# A minibinder for a glycerol-3-phosphate responsive antiterminator

The starting design was a 63-residue helical minibinder that lay against its target, the glycerol-3-phosphate responsive antiterminator from Bacillota, through helices 1 and 3. All structures and outcomes described here were computed, not measured.

Target sequence: MGDVFFKNIQENPVIAAVNNSENLKKAIESPSNIIFLLTGNIFNLSSMVNEIKRNNMEVYVHIDLIEGFSKDTVALDYINKNIKPNGIITTKSNLIRYAKNIGVFAIQRLFLIDSLSLETGVNSIKAIRPDAVEILPGVMPKITKIIHEKTSIPIITGGLILDKNDVIESLKAGAIGISTSKEDIWYM

Starting binder: MSKFEQRMSIINAFEFQIEVARDIGDRDLERLGEEYLAEYLRTEDPRIGDRFYRIFQDRLRQQ

In silico complex, binder last:
Amino acid sequence: MGDVFFKNIQENPVIAAVNNSENLKKAIESPSNIIFLLTGNIFNLSSMVNEIKRNNMEVYVHIDLIEGFSKDTVALDYINKNIKPNGIITTKSNLIRYAKNIGVFAIQRLFLIDSLSLETGVNSIKAIRPDAVEILPGVMPKITKIIHEKTSIPIITGGLILDKNDVIESLKAGAIGISTSKEDIWYM
Amino acid sequence: MSKFEQRMSIINAFEFQIEVARDIGDRDLERLGEEYLAEYLRTEDPRIGDRFYRIFQDRLRQQ
């Protein structure tokens, strides 16, 4: 159910991205309501997800980046049923479609590097209709604005968010949330 | 969710939004946020927070 994600974003739009397990404790201690878990393996994923949830935070798992799982619907089913994150993040369109079919909150991750990837990305968002989209790099307000205007899908910016101004520029451009691994920004 | 947790959540949202308004120098938005927060504190109606959030987003996007 997506209501909780969007409520948490409204309360604090800064998402703590954890790309190294050494930083999980710091992310849990932060004022963020949401962790994007961008690391892990089949041995430790469940314990990390449980620790985050025990601390009254939501966790969204980037399934493409978890070692030991195939990047397919079987792995998604296993993670959903046994590990139970609040949702998933993936670059793979088929996994977004499958997640939505089974009622799992699905965030599509897009890398936008040129005009072709922007055009392809906009078309993909319209066709797939993820619950939210994370666009990278997160410091292209003009591109964020284009996607905001063309798709109506909630936008999170990520990647290369270095300071408070980058956060504010994302919000001005139409993003609802900002994902960053930079601890300073968790406390802005 | 407890009433304390909901109240703190809504206050935290207001504080973030008012700080952003201050940071961008939009004094009218900052003042409006303070007025909406005061109304929320008086009534405890969570819809007041939702209304200001919409105004906040719309105003930022007009920048």
């Amino acid at each position: 159910m997506g209501d909780v994600f969007f409520k948490n974003i409204q309360e604090n739009p800064v998402i703590a991205a954890v790309n190294n397990s050494e930083n999980l404790k710091k992310a849990i201690e932060s004022p963020s309501n949401i962790i994007f878990l961008l690391t892990g393996n089949i041995f430790n994923l469940s314990s990390m997800v449980n620790e985050i949830k025990r601390n009254n935070m939501e966790v969204y798992v980037h399934i493409d980046l978890i070692e030991g799982f195939s990047k397919d619907t079987v792995a998604l089913d296993y993670i959903n049923k046994n590990i139970k994150p609040n949702g998933i993040i993936t670059t793979k369109s088929n996994l977004i479609r499958y997640a939505k079919n089974i009622g799992v909150f699905a965030i599509q991750r897009l890398f936008l590097i040129d005009s072709l990837s922007l055009e392809t990305g906009v078309n993909s968002i319209k066709a797939i209709r993820p619950d939210a989209v994370e666009i990278l790099p997160g410091v292209m307000p003009k591109i964020t604005k284009i996607i905001h205007e063309k798709t109506s899908i909630p936008i999170i910016t990520g990647g290369l968010i270095l300071d408070k101004n980058d956060v504010i520029e994302s919000l001005k451009a139409g993003a609802i949330g900002i994902s960053t691994s930079k601890e300073d920004i968790w406390y802005m | 969710m407890s009433k304390f947790e909901q109240r703190m959540s809504i206050i935290n949202a207001f504080e973030f939004q008012i700080e952003v308004a201050r940071d961008i120098g939009d004094r009218d938005l900052e003042r409006l946020g303070e007025e909406y927060l005061a109304e929320y504190l008086r009534t405890e109606d969570p819809r007041i927070g939702d209304r200001f959030y919409r105004i906040f987003q719309d105003r930022l996007r007009q920048q």

Binder helix 1 ran from the target's E11, past P13, L171 and M188, to K164 and I168. Helix 3 met the target's Q10, L171, K172 and G174. Each variant was compared with the parent sequence, the best design up to that point.

## I24→W

I24→W on the target: probably a severe impairment. I24, in binder helix 1, had rested against the target's I168. With tryptophan, no reliable binding mode emerged, suggesting too little room for the large ring. The edit was dropped.

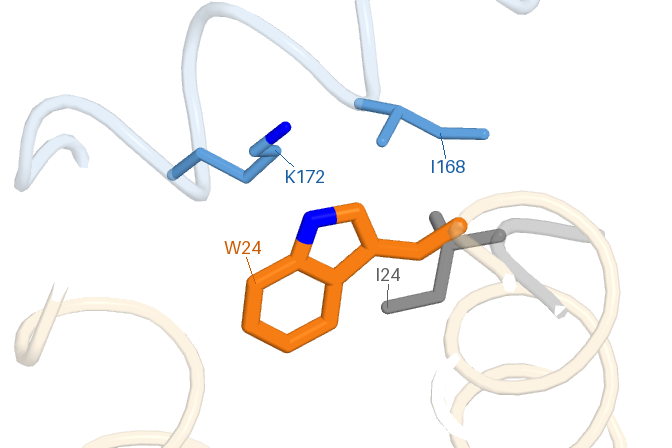
I24→W near target I168 and K172, with the old side chain gray, the new one orange and target residues blue. Only one of the repeated predictions is pictured each time, with dashes for its possible hydrogen bonds; some don't hold up in repeat predictions, and the text doesn't count them.

## Y53→W

For predicted binding, Y53→W was detrimental, and it was discarded. Both aromatic residues lay against target Q10 from helix 3, but binder S9 lost its hydrogen bond to target E11. The larger ring may have disturbed the neighboring fit.

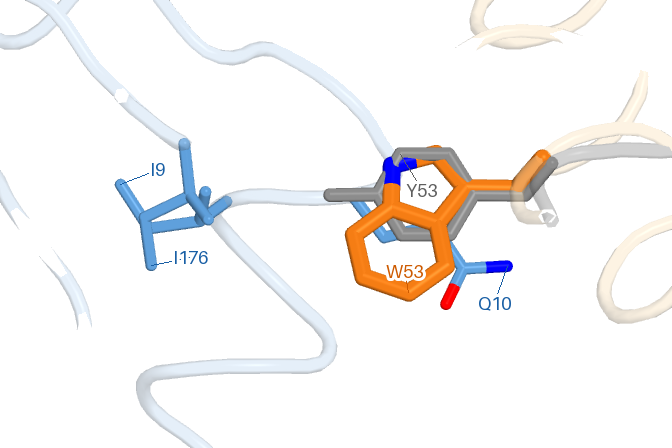
Y53→W near target I9, Q10 and I176.

## D50→E and R61→K

Under D50→E and R61→K, the modelled interface became much weaker. Both helix 3 edits preserved charge but cost hydrogen bonds. E50 only grazed target Q10, to which D50 had bonded, and K61 stayed against target G174 without arginine's bond to its backbone. Side-chain geometry seemed to matter, though neither edit could be blamed alone. Neither was kept.

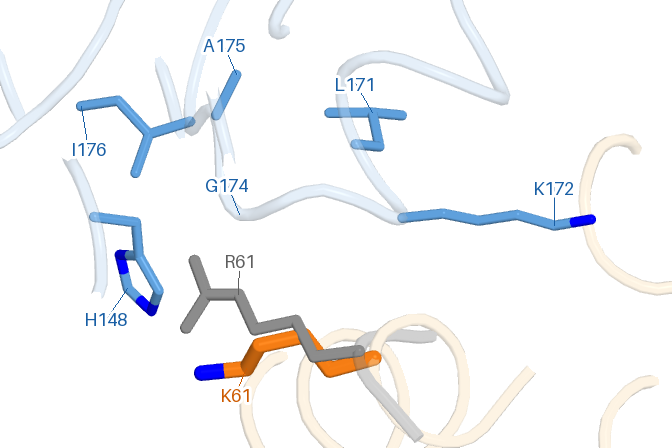
R61→K near target H148, K172 and G174.

## F16→L

The predicted outcome of F16→L for engagement of the target was a large loss. Leucine in helix 1 still met target P13, L171 and M188, but the binder shifted. Despite some new contacts, it lost the salt bridge from D23 to target K164 and the packing of L60 on target L171. The broad ring probably helped seat the binder, and F16 was retained.

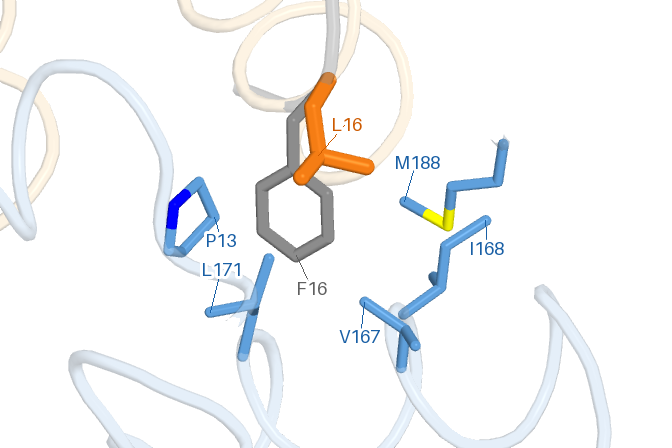
F16→L near target P13, L171 and M188, with the old binder superimposed on the new pose.

## Q57→M

In the presence of Q57→M, predicted binding appeared enhanced. In helix 3, glutamine had brushed target I176, and methionine only brushed L171 and A175. The gains lay elsewhere: binder V20 settled against target I168, while R61 met K172 and hydrogen-bonded to the L171 backbone. A nonpolar residue may have suited these hydrophobic surroundings better. This variant became the parent sequence.

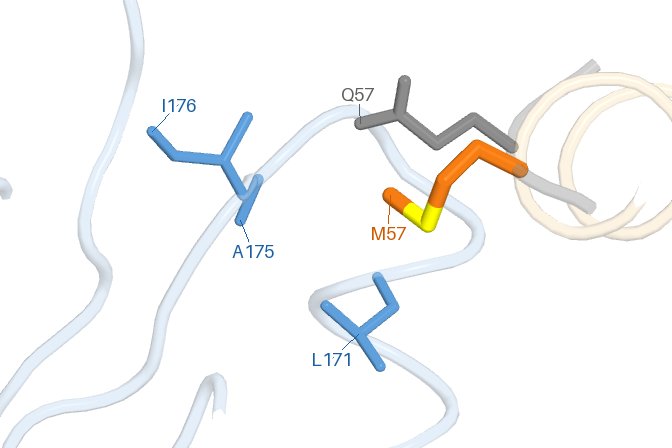
Q57→M near target L171, A175 and I176.

## V20→S

V20→S on the target: likely a major impairment. Valine in helix 1 had packed against target I168, whereas the serine variant found no dependable pose. A small hydroxyl side chain was presumably poor cover for that hydrophobic surface. V20 stayed.

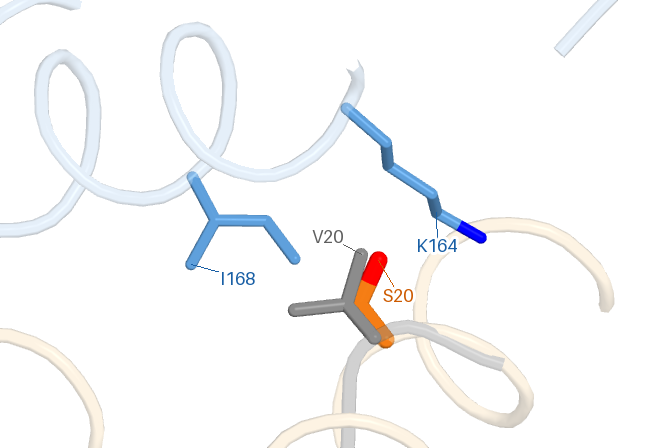
V20→S near target K164 and I168.

## Q17→K and Q63→N

For modelled binding, Q17→K with Q63→N was detrimental. In helix 1, K17 turned a faint contact with target Q10 into a hydrogen bond to its backbone. At the binder's tail, N63 skimmed target K172 as glutamine had. Meanwhile, binder F16 lost target L171. These changes did not clearly explain the decline, and the pair was dropped.

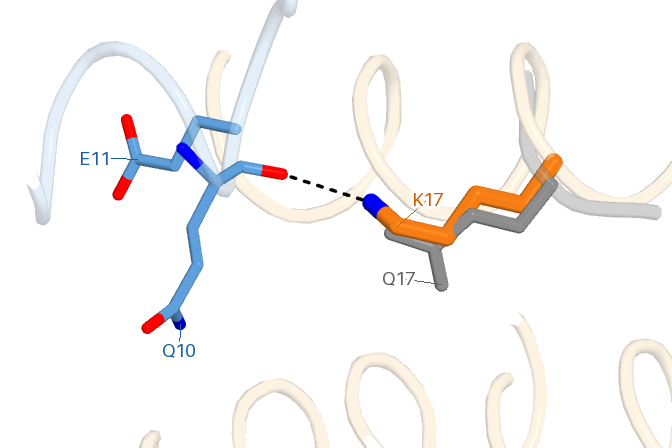
Q17→K near target Q10 and E11.

## L60→H

Under L60→H, the interface was expected to be far weaker. Leucine in helix 3 had lain against target L171 and K172, and with histidine the binder could not be placed reliably. A rigid, polar ring probably matched poorly with leucine and the hydrocarbon stem of lysine. The edit was not adopted.

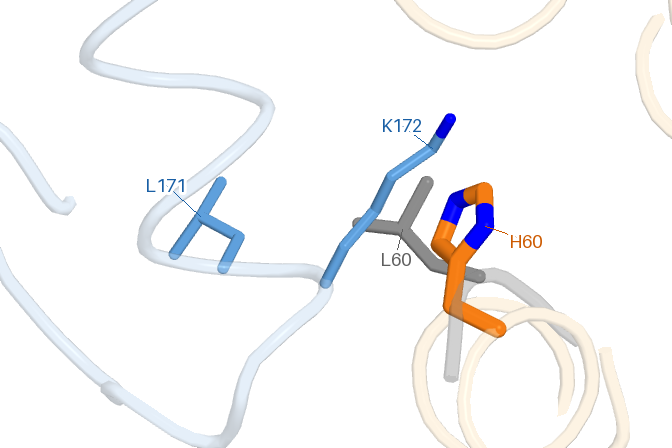
L60→H near target L171 and K172, with the variant overlaid on the earlier pose.

## R61→A

The computed outcome of R61→A was a loss. From helix 3, arginine had hydrogen-bonded to the target backbone at L171, G174 and A175 and packed against K172 and G174. Alanine, lacking both reach and side-chain donors, merely grazed K172. A new salt bridge from binder D50 to target K7 apparently did not compensate, and R61 remained.

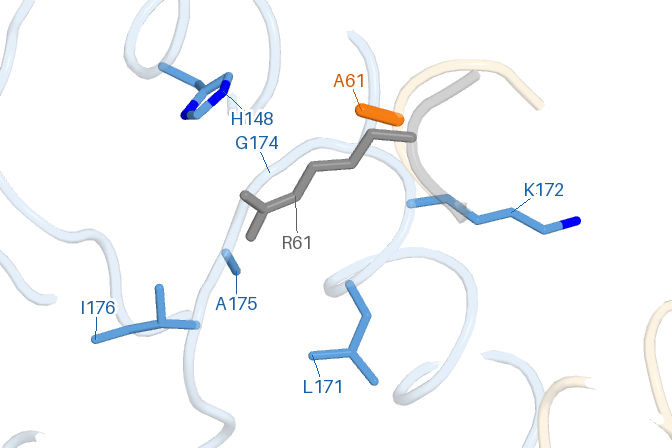
R61→A near target L171, K172, G174 and A175.

## A13→G

With A13→G, modelled binding appeared enhanced. Alanine had rested on target E11, whereas glycine formed a backbone-to-backbone hydrogen bond with it. Binder Q17 also bonded to the backbone of target Q10. Glycine usually destabilizes helices, but removing the methyl group may have let helix 1 approach more closely. The edit joined the parent sequence.

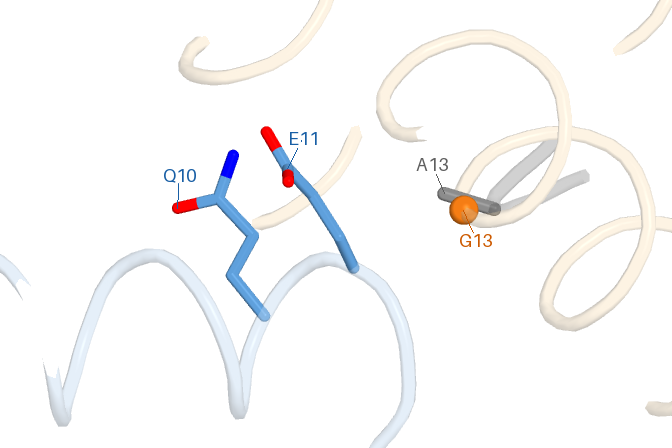
A13→G near target Q10 and E11.

## S9→R and L60→M

S9→R with L60→M on the target: probable improvement. In helix 1, serine had hydrogen-bonded to target E11. The longer arginine lay against E11 and N33 and bonded to N33 and the N56 backbone. In helix 3, M60 preserved leucine's contacts with target L171 and K172.

Elsewhere, binder N12 bonded to the target's E11 backbone, F16 exchanged L171 for V14, and M57 reached I176, while R61 lost its hold on L171 and K172. Both edits were carried forward, their separate contributions unknown.

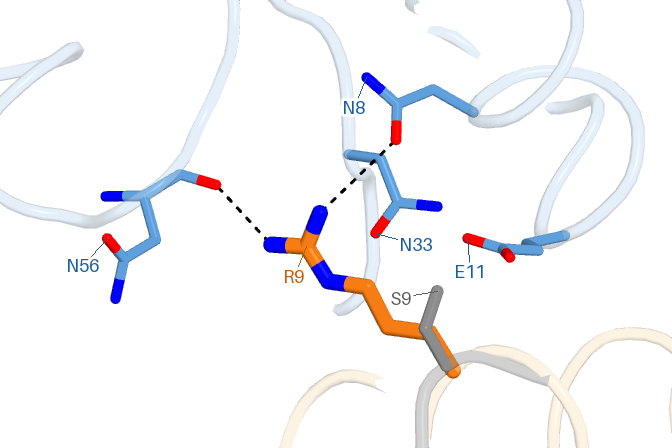
S9→R near target N8, E11, N33 and N56.

## R9→Y and G13→H

For predicted binding, R9→Y with G13→H was highly detrimental. No credible pose remained to show R9's bonds to target N33 and N56 or G13's bond to E11. Tyrosine lacked arginine's multiple donors, and histidine added bulk where helix 1 ran close to the target. Either could have been responsible, and both were discarded.

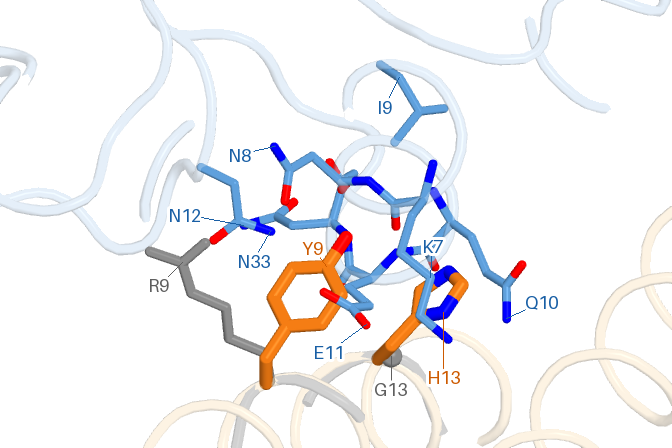
R9→Y and G13→H near target Q10, E11 and N33, with the variant overlaid on the earlier pose.

## M57→I

Under M57→I, the predicted interface was neither stronger nor weaker. Methionine had packed against target L171 and I176. Isoleucine made no consistent target contact, although binder R61 gained a bond to the target's G174 backbone. Given the earlier gain over glutamine, nonpolar character here may have mattered more than any particular contact. M57 stayed in the parent sequence.

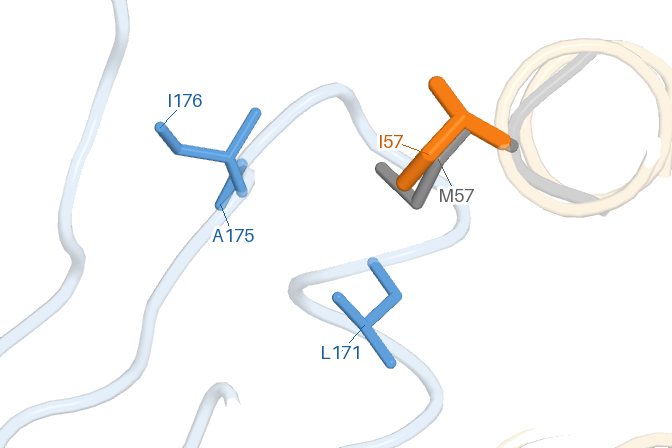
M57→I near target L171, A175 and I176.

## G13→K and D23→E

The modelled outcome of G13→K with D23→E, both in helix 1, was a steep loss. K13 lay against target Q10 and E11 without glycine's backbone bond. E23 touched target K164 and I168 without aspartate's salt bridge. Binder F16 traded target V14 for L171, and E5 and N12 lost their bonds to target N56 and E11. Either longer side chain might have displaced the helix, and neither was kept.

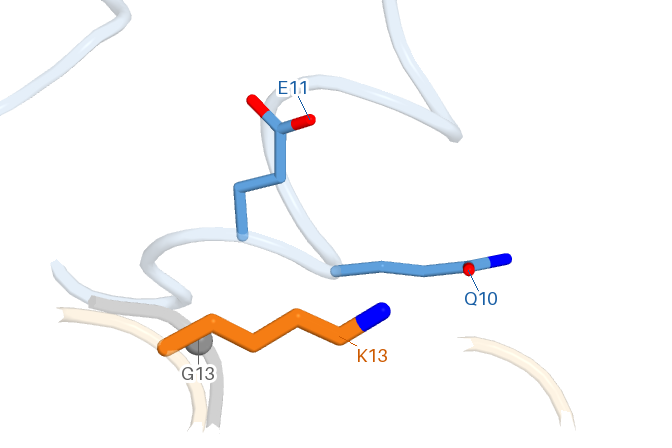
G13→K near target Q10 and E11.

## D23→P and M60→Q

In the presence of D23→P and M60→Q, predicted binding appeared greatly diminished, with no trustworthy pose. Proline removed the charge that paired with target K164 and may have distorted helix 1. Glutamine put a polar amide where methionine had covered target L171 and K172. The effects could not be separated, and the pair was dropped.

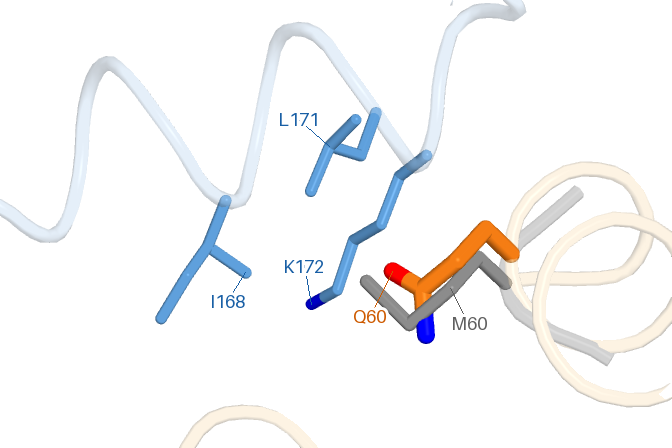
M60→Q near target I168, L171 and K172, with the variant overlaid on the earlier pose.

## D23→L and F56→R

D23→L with F56→R on the target: probably a severe impairment. The binder again lacked a reliable pose. Leucine could not form a salt bridge with target K164, and arginine introduced charge into helix 3 where phenylalanine had lightly touched target L171. Either change was a plausible cause, and neither was adopted.

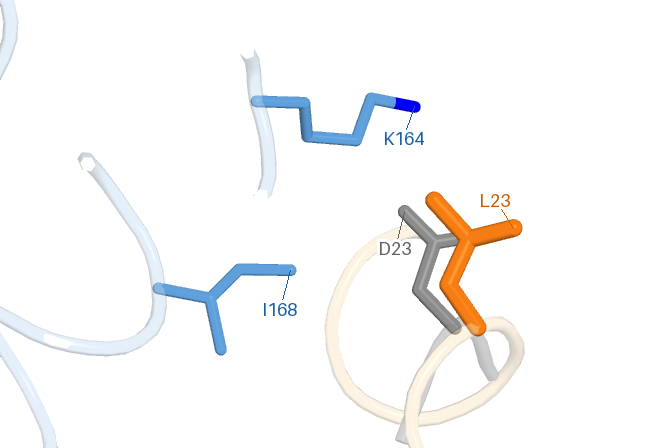
D23→L near target K164 and I168, with the variant overlaid on the earlier pose.

## The final design

The best design carried S9→R, A13→G, Q57→M and L60→M. Its predicted binding was far better than the starting design's, and its interface was modelled with confidence.

Final binder: MSKFEQRMRIINGFEFQIEVARDIGDRDLERLGEEYLAEYLRTEDPRIGDRFYRIFMDRMRQQ

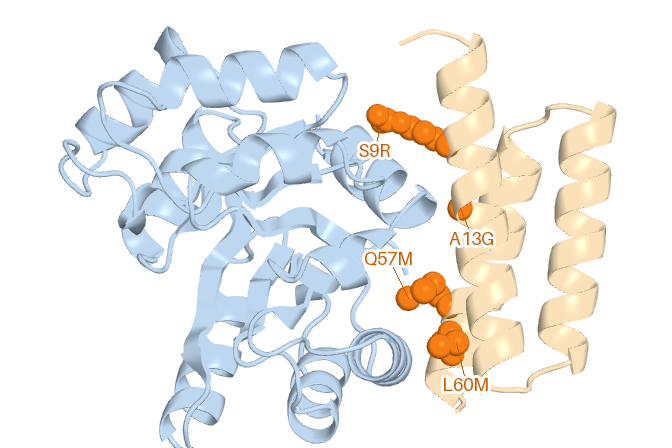
The final complex, with the target pale blue, the binder pale orange and side chains that differ from the start as orange spheres.

## What this target wants

The predictions favored nonpolar side chains of suitable size over the target's hydrophobic surface: binder F16 at P13, V14 and M188, V20 and I24 near I168, and methionine or leucine at position 60 against L171 and K172. Position 57 accepted methionine or isoleucine.

Around that surface, they favored well-placed polar contacts. Binder G13 bonded to the target's E11 backbone, and R9, introduced alongside M60, reached N33 and N56. Binder D23 paired with target K164 and D50 with K7 and Q10, although neither aspartate was edited alone. Arginine was preferred to alanine at position 61, where it finally rested on target H148.

The predictions disfavored tryptophan at binder positions 24 and 53, leucine at 16, and polar residues at 20 and 60. Paired edits also suggested avoiding bulk at 13 and the replacement of D23, even by glutamate.